# Side-chain replacements in a minibinder against an Enterococcus columbae PTS EIIA protein

The starting design was an 86-residue minibinder modelled with its β-sheet against the PTS EIIA type-1 domain-containing protein of Enterococcus columbae. All structures and rankings here came from computation, and no affinity was measured.

Target sequence: MGKGIAVKPTAGVVYAPFDGKVTALLPSKHAIDLTNNQGVGLLIHIGKDTVELNGNHFEAYVSLNQLVKKGDKLLSFDIDQLVSEGYTVTTPIIITNTAEYSAVTFEDGNIKIEV

Starting design: MNLDIEVDQLRRDEDGGEEYSFFHAFVYDEDDDIIFTASVLAIISRNRLRLRQGDFEFPDVDYSKYRGDFKRIRREIKRKIREKLQ

The predicted pose of the binder on its target:
């Protein structure tokens, strides 16, 4: 049984929390999956039903299969515009391979993984 | 029960005559708060579809409210995935 957290972002930017590779980037730019060199996957899904926007109000700064370093900008999104159009911005963050970790937390914009 | 399910296809690979499609399902309550997610790997060969599901829980959710619903939710996730594979 894996673990996830959900955040309500106050800033519309997603940065890489670790070095890794972009292993999925959806065409609507609302969801991205990163995998590090230890096989830990991180799925970030911005909002609910935001795929319907077809990429409007989202920008990607990386491409599928791109190598990234911790701190690299991945995505941006316009929170005010999403909310004004009736979308929530609640963002599930899912760690695949969480069977090897006891907890995943989010503090001050940082993801923390406990073993 | 008023749960809403969004399913995204994350990736699609082929290897040795089999197709591997990776999905993630997101389950929300009526207030659009996340309750549960699931990864689903669909393995598609000539005459066969196999689905392997892994579930993801959230620490702030009281799952006692949904105890009788998980099998139905998993069935609905699989139904939506079969629709996307057509």
């Amino acid at each position: 049984m894996g673990k996830g957290i959900a955040v309500k972002p106050t800033a519309g930017v997603v940065y890489a929390p670790f070095d890794g590779k972009v292993t999925a980037l959806l065409p609507s730019k609302h969801a991205i999956d990163l995998t590090n060199n230890q096989g830990v996957g991180l799925l970030i899904h911005i909002g609910k039903d935001t795929v319907e926007l077809n990429g409007n109000h989202f920008e990607a700064y990386v491409s599928l299969n791109q190598l990234v370093k911790k701190g690299d900008k991945l995505l941006s999104f316009d929170i005010d515009q999403l909310v004004s159009e009736g979308y929530t911005v609640t963002t599930p963050i899912i760690i695949t391979n969480t069977a090897e970790y006891s907890a995943v937390t989010f503090e001050d914009g940082n993801i923390k993984i406990e073993v | 029960m008023n749960l809403d399910i969004e399913v995204d296809q994350l990736r699609r690979d082929e290897d040795g005559g089999e197709e591997y499609s990776f999905f993630h399902a997101f389950v929300y309550d009526e207030d659009d708060d996340i309750i549960f997610t699931a990864s689903v790997l669909a393995i598609i060969s000539r005459n066969r579809l196999r689905l392997r599901q892994g579930d993801f829980e959230f620490p702030d959710v009281d799952y006692s409210k949904y105890r009788g619903d998980f099998k139905r939710i998993r069935r609905e996730i699989k139904r939506k995935i079969r629709e996307k594979l057509q």

Binder strand 1 presented D4, E6 and D8 to a polar patch formed by target H30, H45, K48 and D49. Binder L10, H24, F26, I34 and T37 covered a largely nonpolar surface around target L43, P92 and I94, while binder Y28 and D32 lay against target K48. Binder D55 through F58 ran alongside the target's N-terminal segment. Each variant was compared with its parent, the best design up to that point.

## I34P+F56S

Binder I34, in strand 3, rested on target P92, and F56, in strand 4, contacted target G2, K3, I94 and T96. Predicted affinity fell with this pair of replacements. P34 reached target A6, T90 and P92, but S56 retained only G2. Losing the ring's nonpolar surface probably hurt, although proline, which lacks a backbone NH, may also have disturbed its strand.

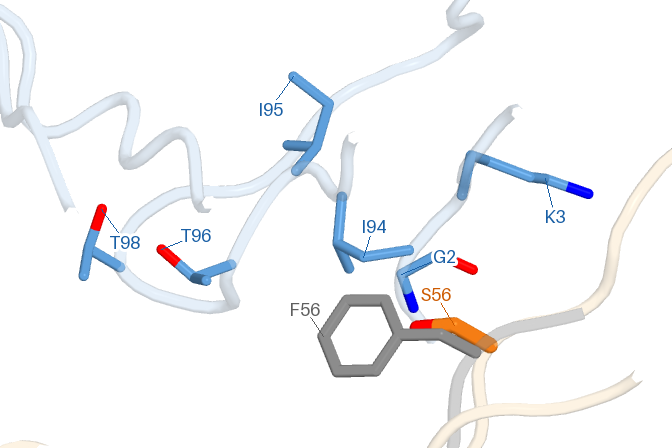
F56S near target G2, K3, I94 and T96, with the old side chain gray, the new one orange and target residues blue. These views use one predicted model apiece and draw its polar contacts as dashes; the discussion ignores those that don't recur across predictions.

## E57K+F58L

Binder E57 touched target M1 and formed backbone hydrogen bonds with G2 and G4. F58, in the following loop, lay against target G4, I5, A6, P92 and I94. The variant was a poorer predicted binder. K57 only grazed M1 and G2, L58 kept only G4, and the hydrogen bonds from binder D8 to target H30 and binder D55 to target G2 disappeared. The strand pairing appeared to loosen, and either replacement could have been responsible.

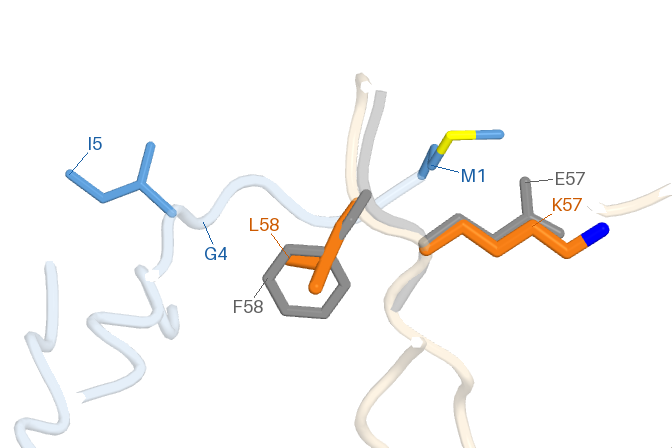
E57K+F58L near target M1, G4 and I5, with the old binder superimposed on the new pose.

## F26I

Binder F26, in strand 2, sat against target H45 and P92. Isoleucine here was predicted to destabilize the complex greatly. I26 still touched both residues, but hydrogen bonds were lost from binder D8, D55 and E57 to target H30, G2 and G4, respectively. A branched side chain probably filled this central site less well than a flat ring, altering how the sheet settled.

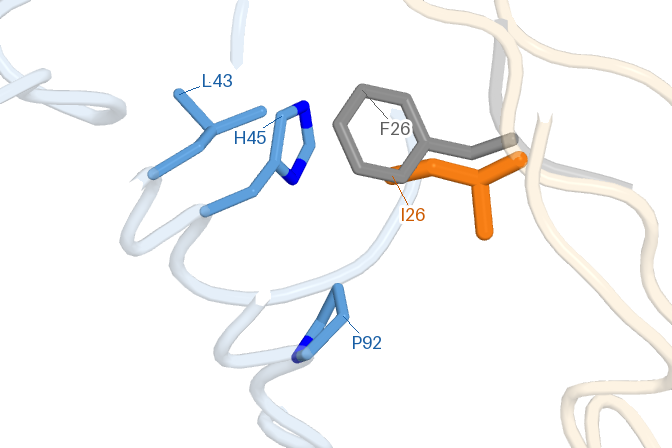
F26I beside target L43, H45 and P92.

## D4Q+F58V

Binder D4, in strand 1, formed a salt bridge with target K48 close to the like-charged D49, while F58 bridged the target's N-terminal strand and P92 and I94. Predicted affinity dropped sharply. The variant could not be placed reliably, so its contacts were unknown. It gave up both a charge pair and a large nonpolar side chain, and their effects could not be separated.

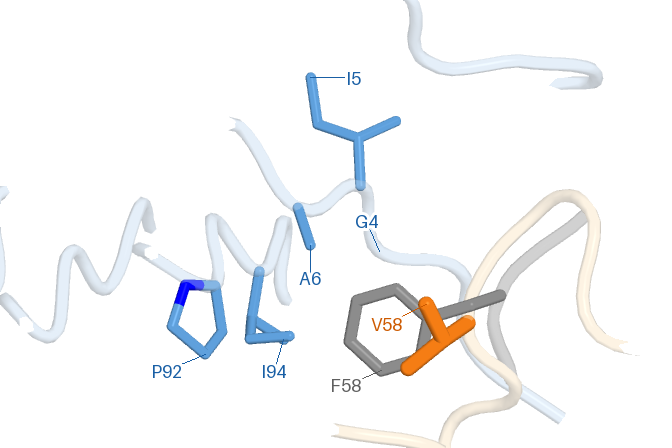
F58V near target G4, I5, A6, P92 and I94, with the variant superimposed on the parent's pose.

## E6Q+D55Y

Binder E6, in strand 1, hydrogen-bonded to target H45 and the backbone of D49, despite that aspartate's nearby charge. Binder D55 touched target M1 and paired with the G2 backbone. This variant was inferior by the score. Q6 preserved the hydrogen bonds without the charge repulsion, and Y55 kept the backbone pairing but lost M1. These modest changes did not clearly explain the result or implicate either replacement.

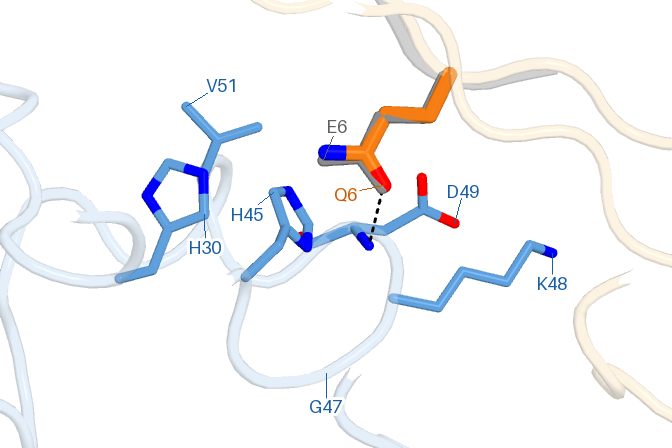
E6Q near target H30, H45, K48 and D49.

## E6H+H24F

These replacements altered binder E6, the hydrogen-bond partner of target H45 and D49, and binder H24, which lay against target L43 from strand 2. The result was a much poorer predicted binder, with no dependable binding mode. Histidine may have been unable to reproduce the glutamate's hydrogen bonds, but a contribution from F24 could not be excluded.

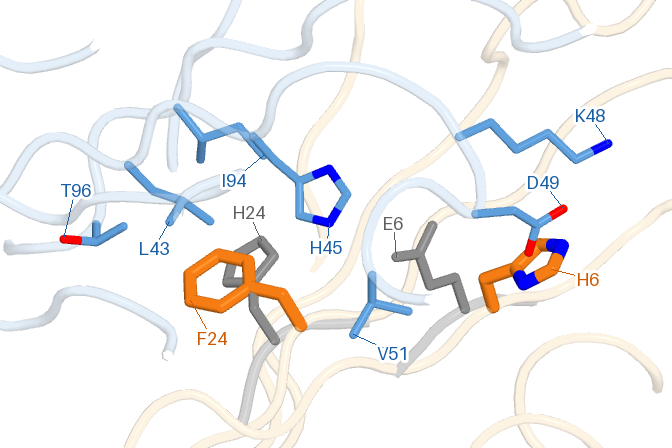
E6H+H24F near target L43, H45, D49 and I94.

## F26S

Serine replaced the binder ring that contacted target H45 and P92. Predicted affinity fell steeply, and the docking arrangement became uncertain. A small polar residue would probably leave a gap in the middle of the interface, consistent with the preference for a ring suggested by F26I.

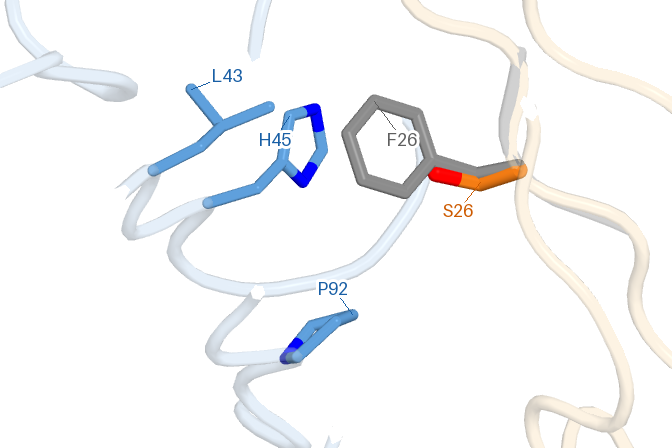
F26S near target L43, H45 and P92, with the variant superimposed on the parent's pose.

## Y28W

Binder Y28, in strand 2, touched only target K48. Tryptophan was predicted to stabilize the complex substantially. W28 kept K48 and added target G47, T90 and P92, while binder D4 no longer lay close to the like-charged target D49. The larger indole ring apparently spanned the space between the target's K48 loop and the P92 surface. This variant became the parent.

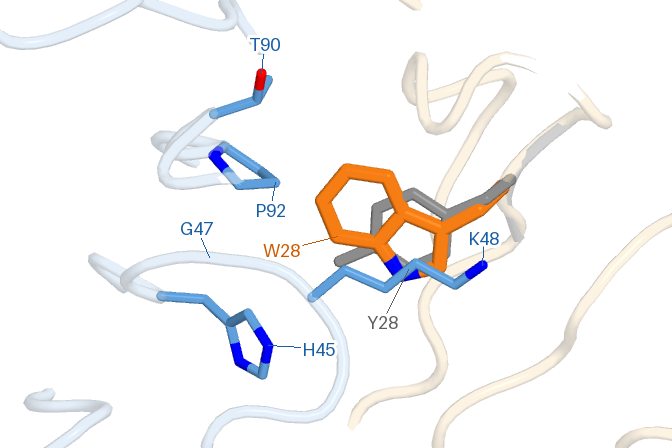
Y28W among target G47, K48, T90 and P92.

## G54Q+K84L

Neither binder G54, in strand 4, nor K84, in the helix, had a persistent target contact. With both replaced, predicted affinity rose. Q54 just brushed target G2 and L84 remained off the interface, while binder E6 gained side-chain packing with target H45 and binder L10 reached target A24. The benefit may have been indirect, since glutamine generally suits a strand better than glycine, but neither replacement was tested alone. Both were carried forward with W28.

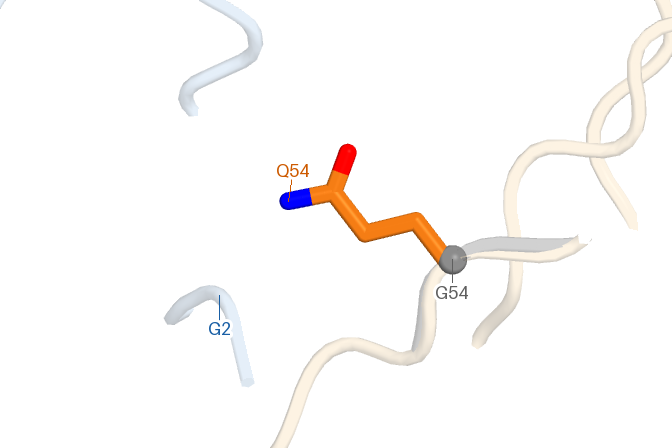
G54Q beside target G2.

## R52K+Q53G

Binder R52 and Q53, in strand 4, made no lasting contact with the target. Predicted affinity was essentially unchanged, and the parent was retained. K52 and G53 also stayed clear of the target, which probably explained the tolerance.

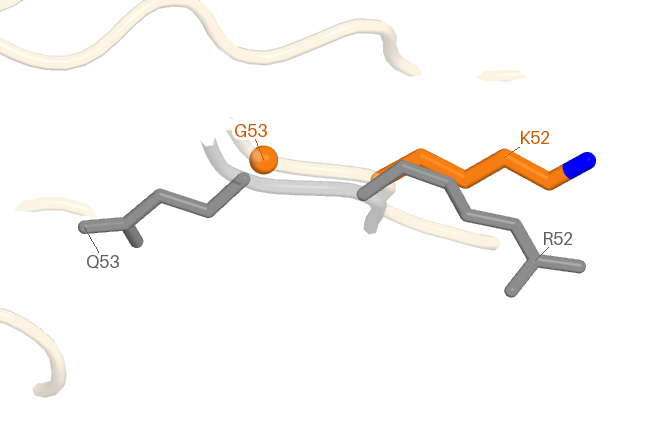
R52K+Q53G, with no target residue near enough to be drawn.

## E6V

In the parent, binder E6 lay against target H45 and hydrogen-bonded to it and to the D49 backbone. Valine made the design far inferior by the score. V6 only skimmed D49, and binder D8 lost its hydrogen bond to target H30 as binder L10 lost target A24. Valine is short and has no side-chain hydrogen-bonding group, and the missing bonds evidently outweighed any relief of charge repulsion.

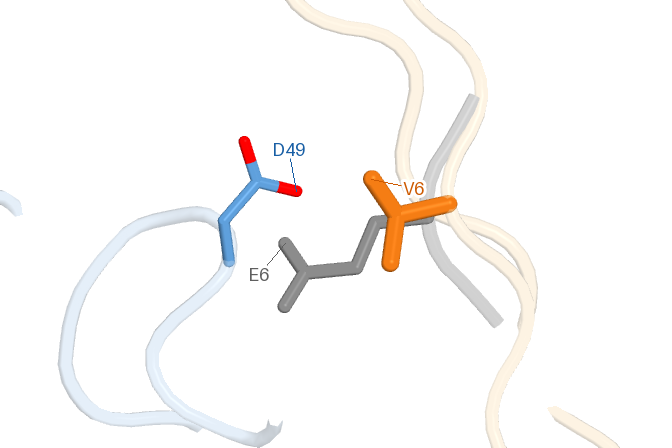
E6V beside target D49, with the old binder superimposed on the new pose.

## F56N

Binder F56 connected target G2 and K3 with I94 and T96. Asparagine was predicted to destabilize the complex. N56 kept only K3, binder D55 and E57 both lost target M1, and the backbone bond from E57 to target G2 disappeared. The ring therefore seemed to hold strand 4 in position as well as to cover nonpolar surface.

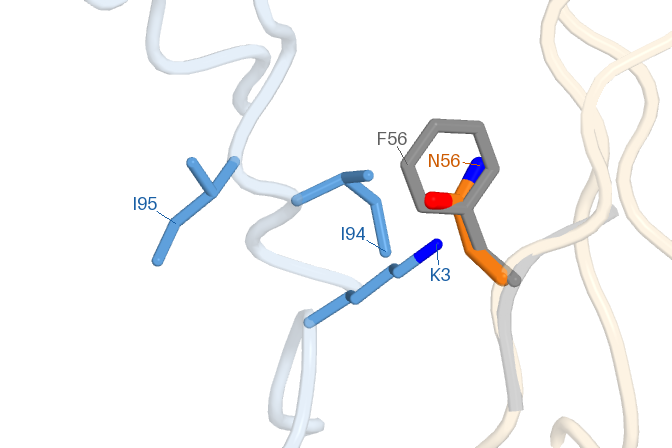
F56N near target K3, I94 and I95, with the old binder superimposed on the new pose.

## W28Y

This reversion removed the binder indole that contacted target G47, K48, T90 and P92. Predicted affinity declined. Y28 touched K48 and hydrogen-bonded to the G47 backbone but did not reach T90 or P92. Binder E6 also lost its packing with target H45, and binder L10 lost target A24. Broad ring coverage appeared more valuable here than the added hydrogen bond.

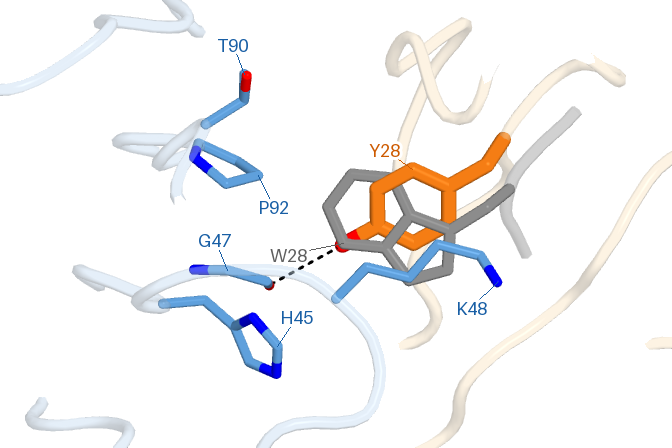
W28Y among target G47, K48, T90 and P92.

## Q53G

Binder Q53, which did not engage the target, was replaced on its own. The variant was comparable to the parent by the score and was not adopted. G53 made no contacts either, suggesting that the interface did not depend on this side chain.

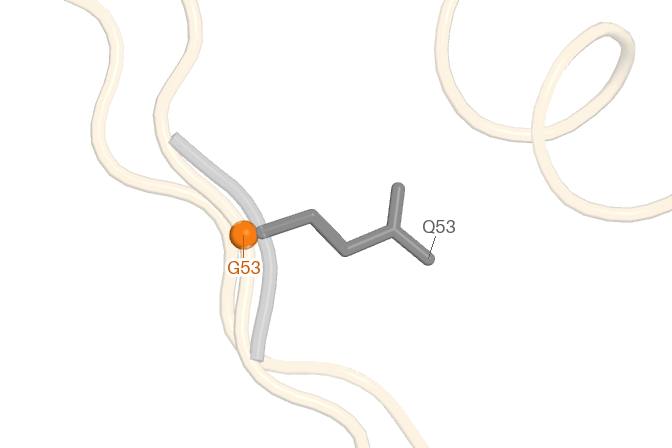
Q53G, with no target residue close enough to appear.

## F26I in the W28 background

Binder F26 now contacted target L43 as well as H45 and P92. Isoleucine yielded a poorer predicted binder, though by a smaller margin than in the starting design. I26 lost L43, and packing was also lost from binder E6, L10 and H24 to target H45, A24 and I94, respectively. A new hydrogen bond from binder D32 to target T88 did not compensate. The ring again seemed to support the contacts around it.

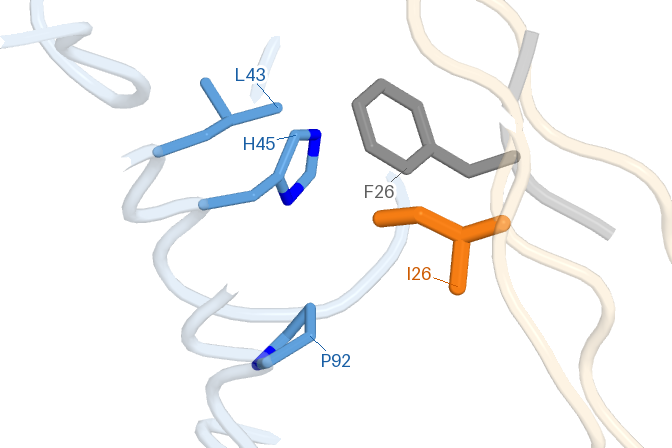
F26I beside target L43, H45 and P92.

## R82K

Binder R82 lay in the helix, outside the interface. Predicted affinity held steady, and the parent was kept. K82 preserved the positive charge and likewise missed the target, so little change would be expected.

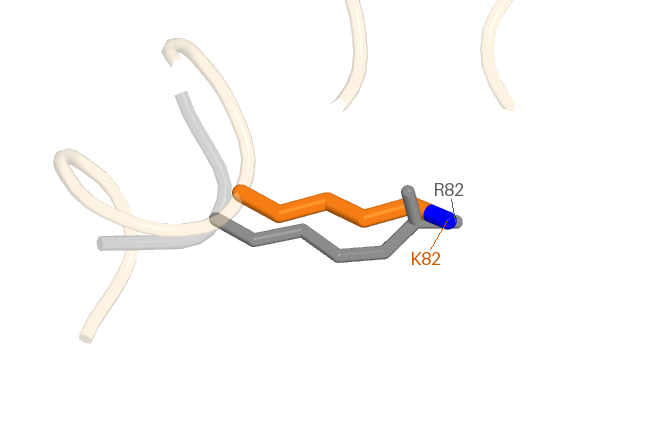
R82K, with no target residue within drawing range.

## R52K

Binder R52, which had no regular partner on the target, was replaced alone. The predicted stability of the complex stayed about the same, leaving the parent in place. K52 made a marginal contact with target V115, apparently too slight to matter.

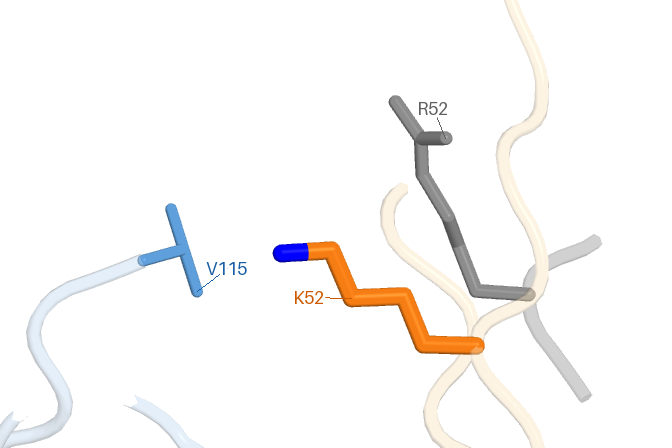
R52K near target V115.

## L51I+F56N

Binder L51, in strand 4, did not contact the target, whereas F56 touched target G2, K3, I94 and T96. The pair lowered predicted affinity. I51 stayed off the interface and N56 retained only G2. Binder D55 and E57 lost target M1, and D55 lost its backbone bond to G2. F56N was the likely cause, given its effect alone.

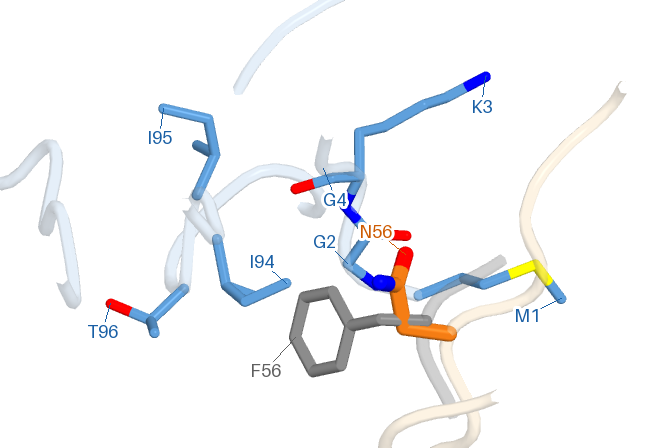
F56N near target M1, G2, K3, I94 and T96.

## R52K+F56N

This variant combined a replacement at the noncontacting binder R52 with one at F56, the ring over target G2, K3, I94 and T96. It ranked as a poorer predicted binder. K52 stayed clear of the target, and N56 only grazed K3 and I94. Binder D55 and E57 again lost target M1, and E57 lost its bond to G2. The separate single replacements pointed to F56N as the source of the decline.

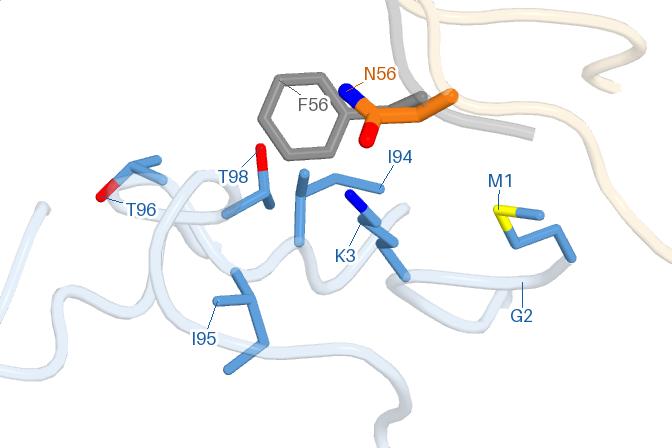
F56N near target M1, G2, K3, I94 and T96.

## The final design and the target's preferences

The best design carried Y28W+G54Q+K84L. It was a far better predicted binder than the starting design, and its interface was modelled with confidence.

Final design: MNLDIEVDQLRRDEDGGEEYSFFHAFVWDEDDDIIFTASVLAIISRNRLRLRQQDFEFPDVDYSKYRGDFKRIRREIKRKIRELLQ

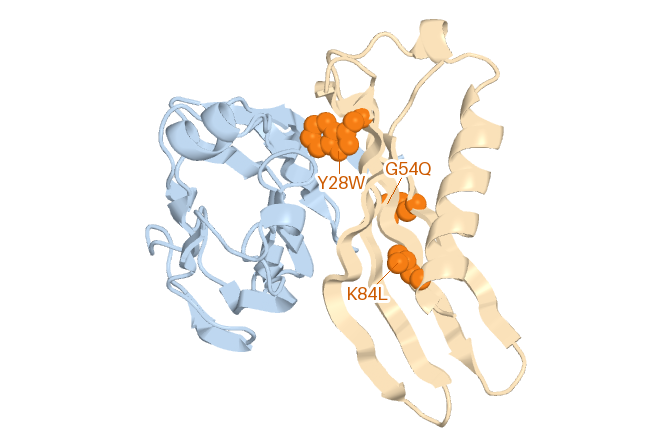
The final complex, with the target pale blue, the binder pale orange and the side chains that differ from the start shown as orange spheres.

The predictions favored large aromatic side chains on the binder's contact face: phenylalanine at 26 against target L43, H45 and P92, and tryptophan at 28 reaching from target G47 and K48 to T90 and P92. They also favored phenylalanine at 56, which covered target I94 and T96 and appeared to support backbone pairing with the target's N-terminal strand. Binder F58 made broad contacts nearby, but it was only ever replaced together with another residue.

At the polar patch, the predictions favored glutamate at binder position 6, long enough to hydrogen-bond to target H45 and the D49 backbone. Binder D8 bonded to target H30 and H45, and binder D4 and D32 formed salt bridges with target K48, although their individual contributions were not isolated.

Outside the main interface, binder positions 52, 53 and 82 tolerated the replacements tried, and Q54 with L84 was favorable as a pair. The changes to avoid, by these predictions, were smaller side chains at binder positions 26, 28 and 56, and a short nonpolar one at position 6.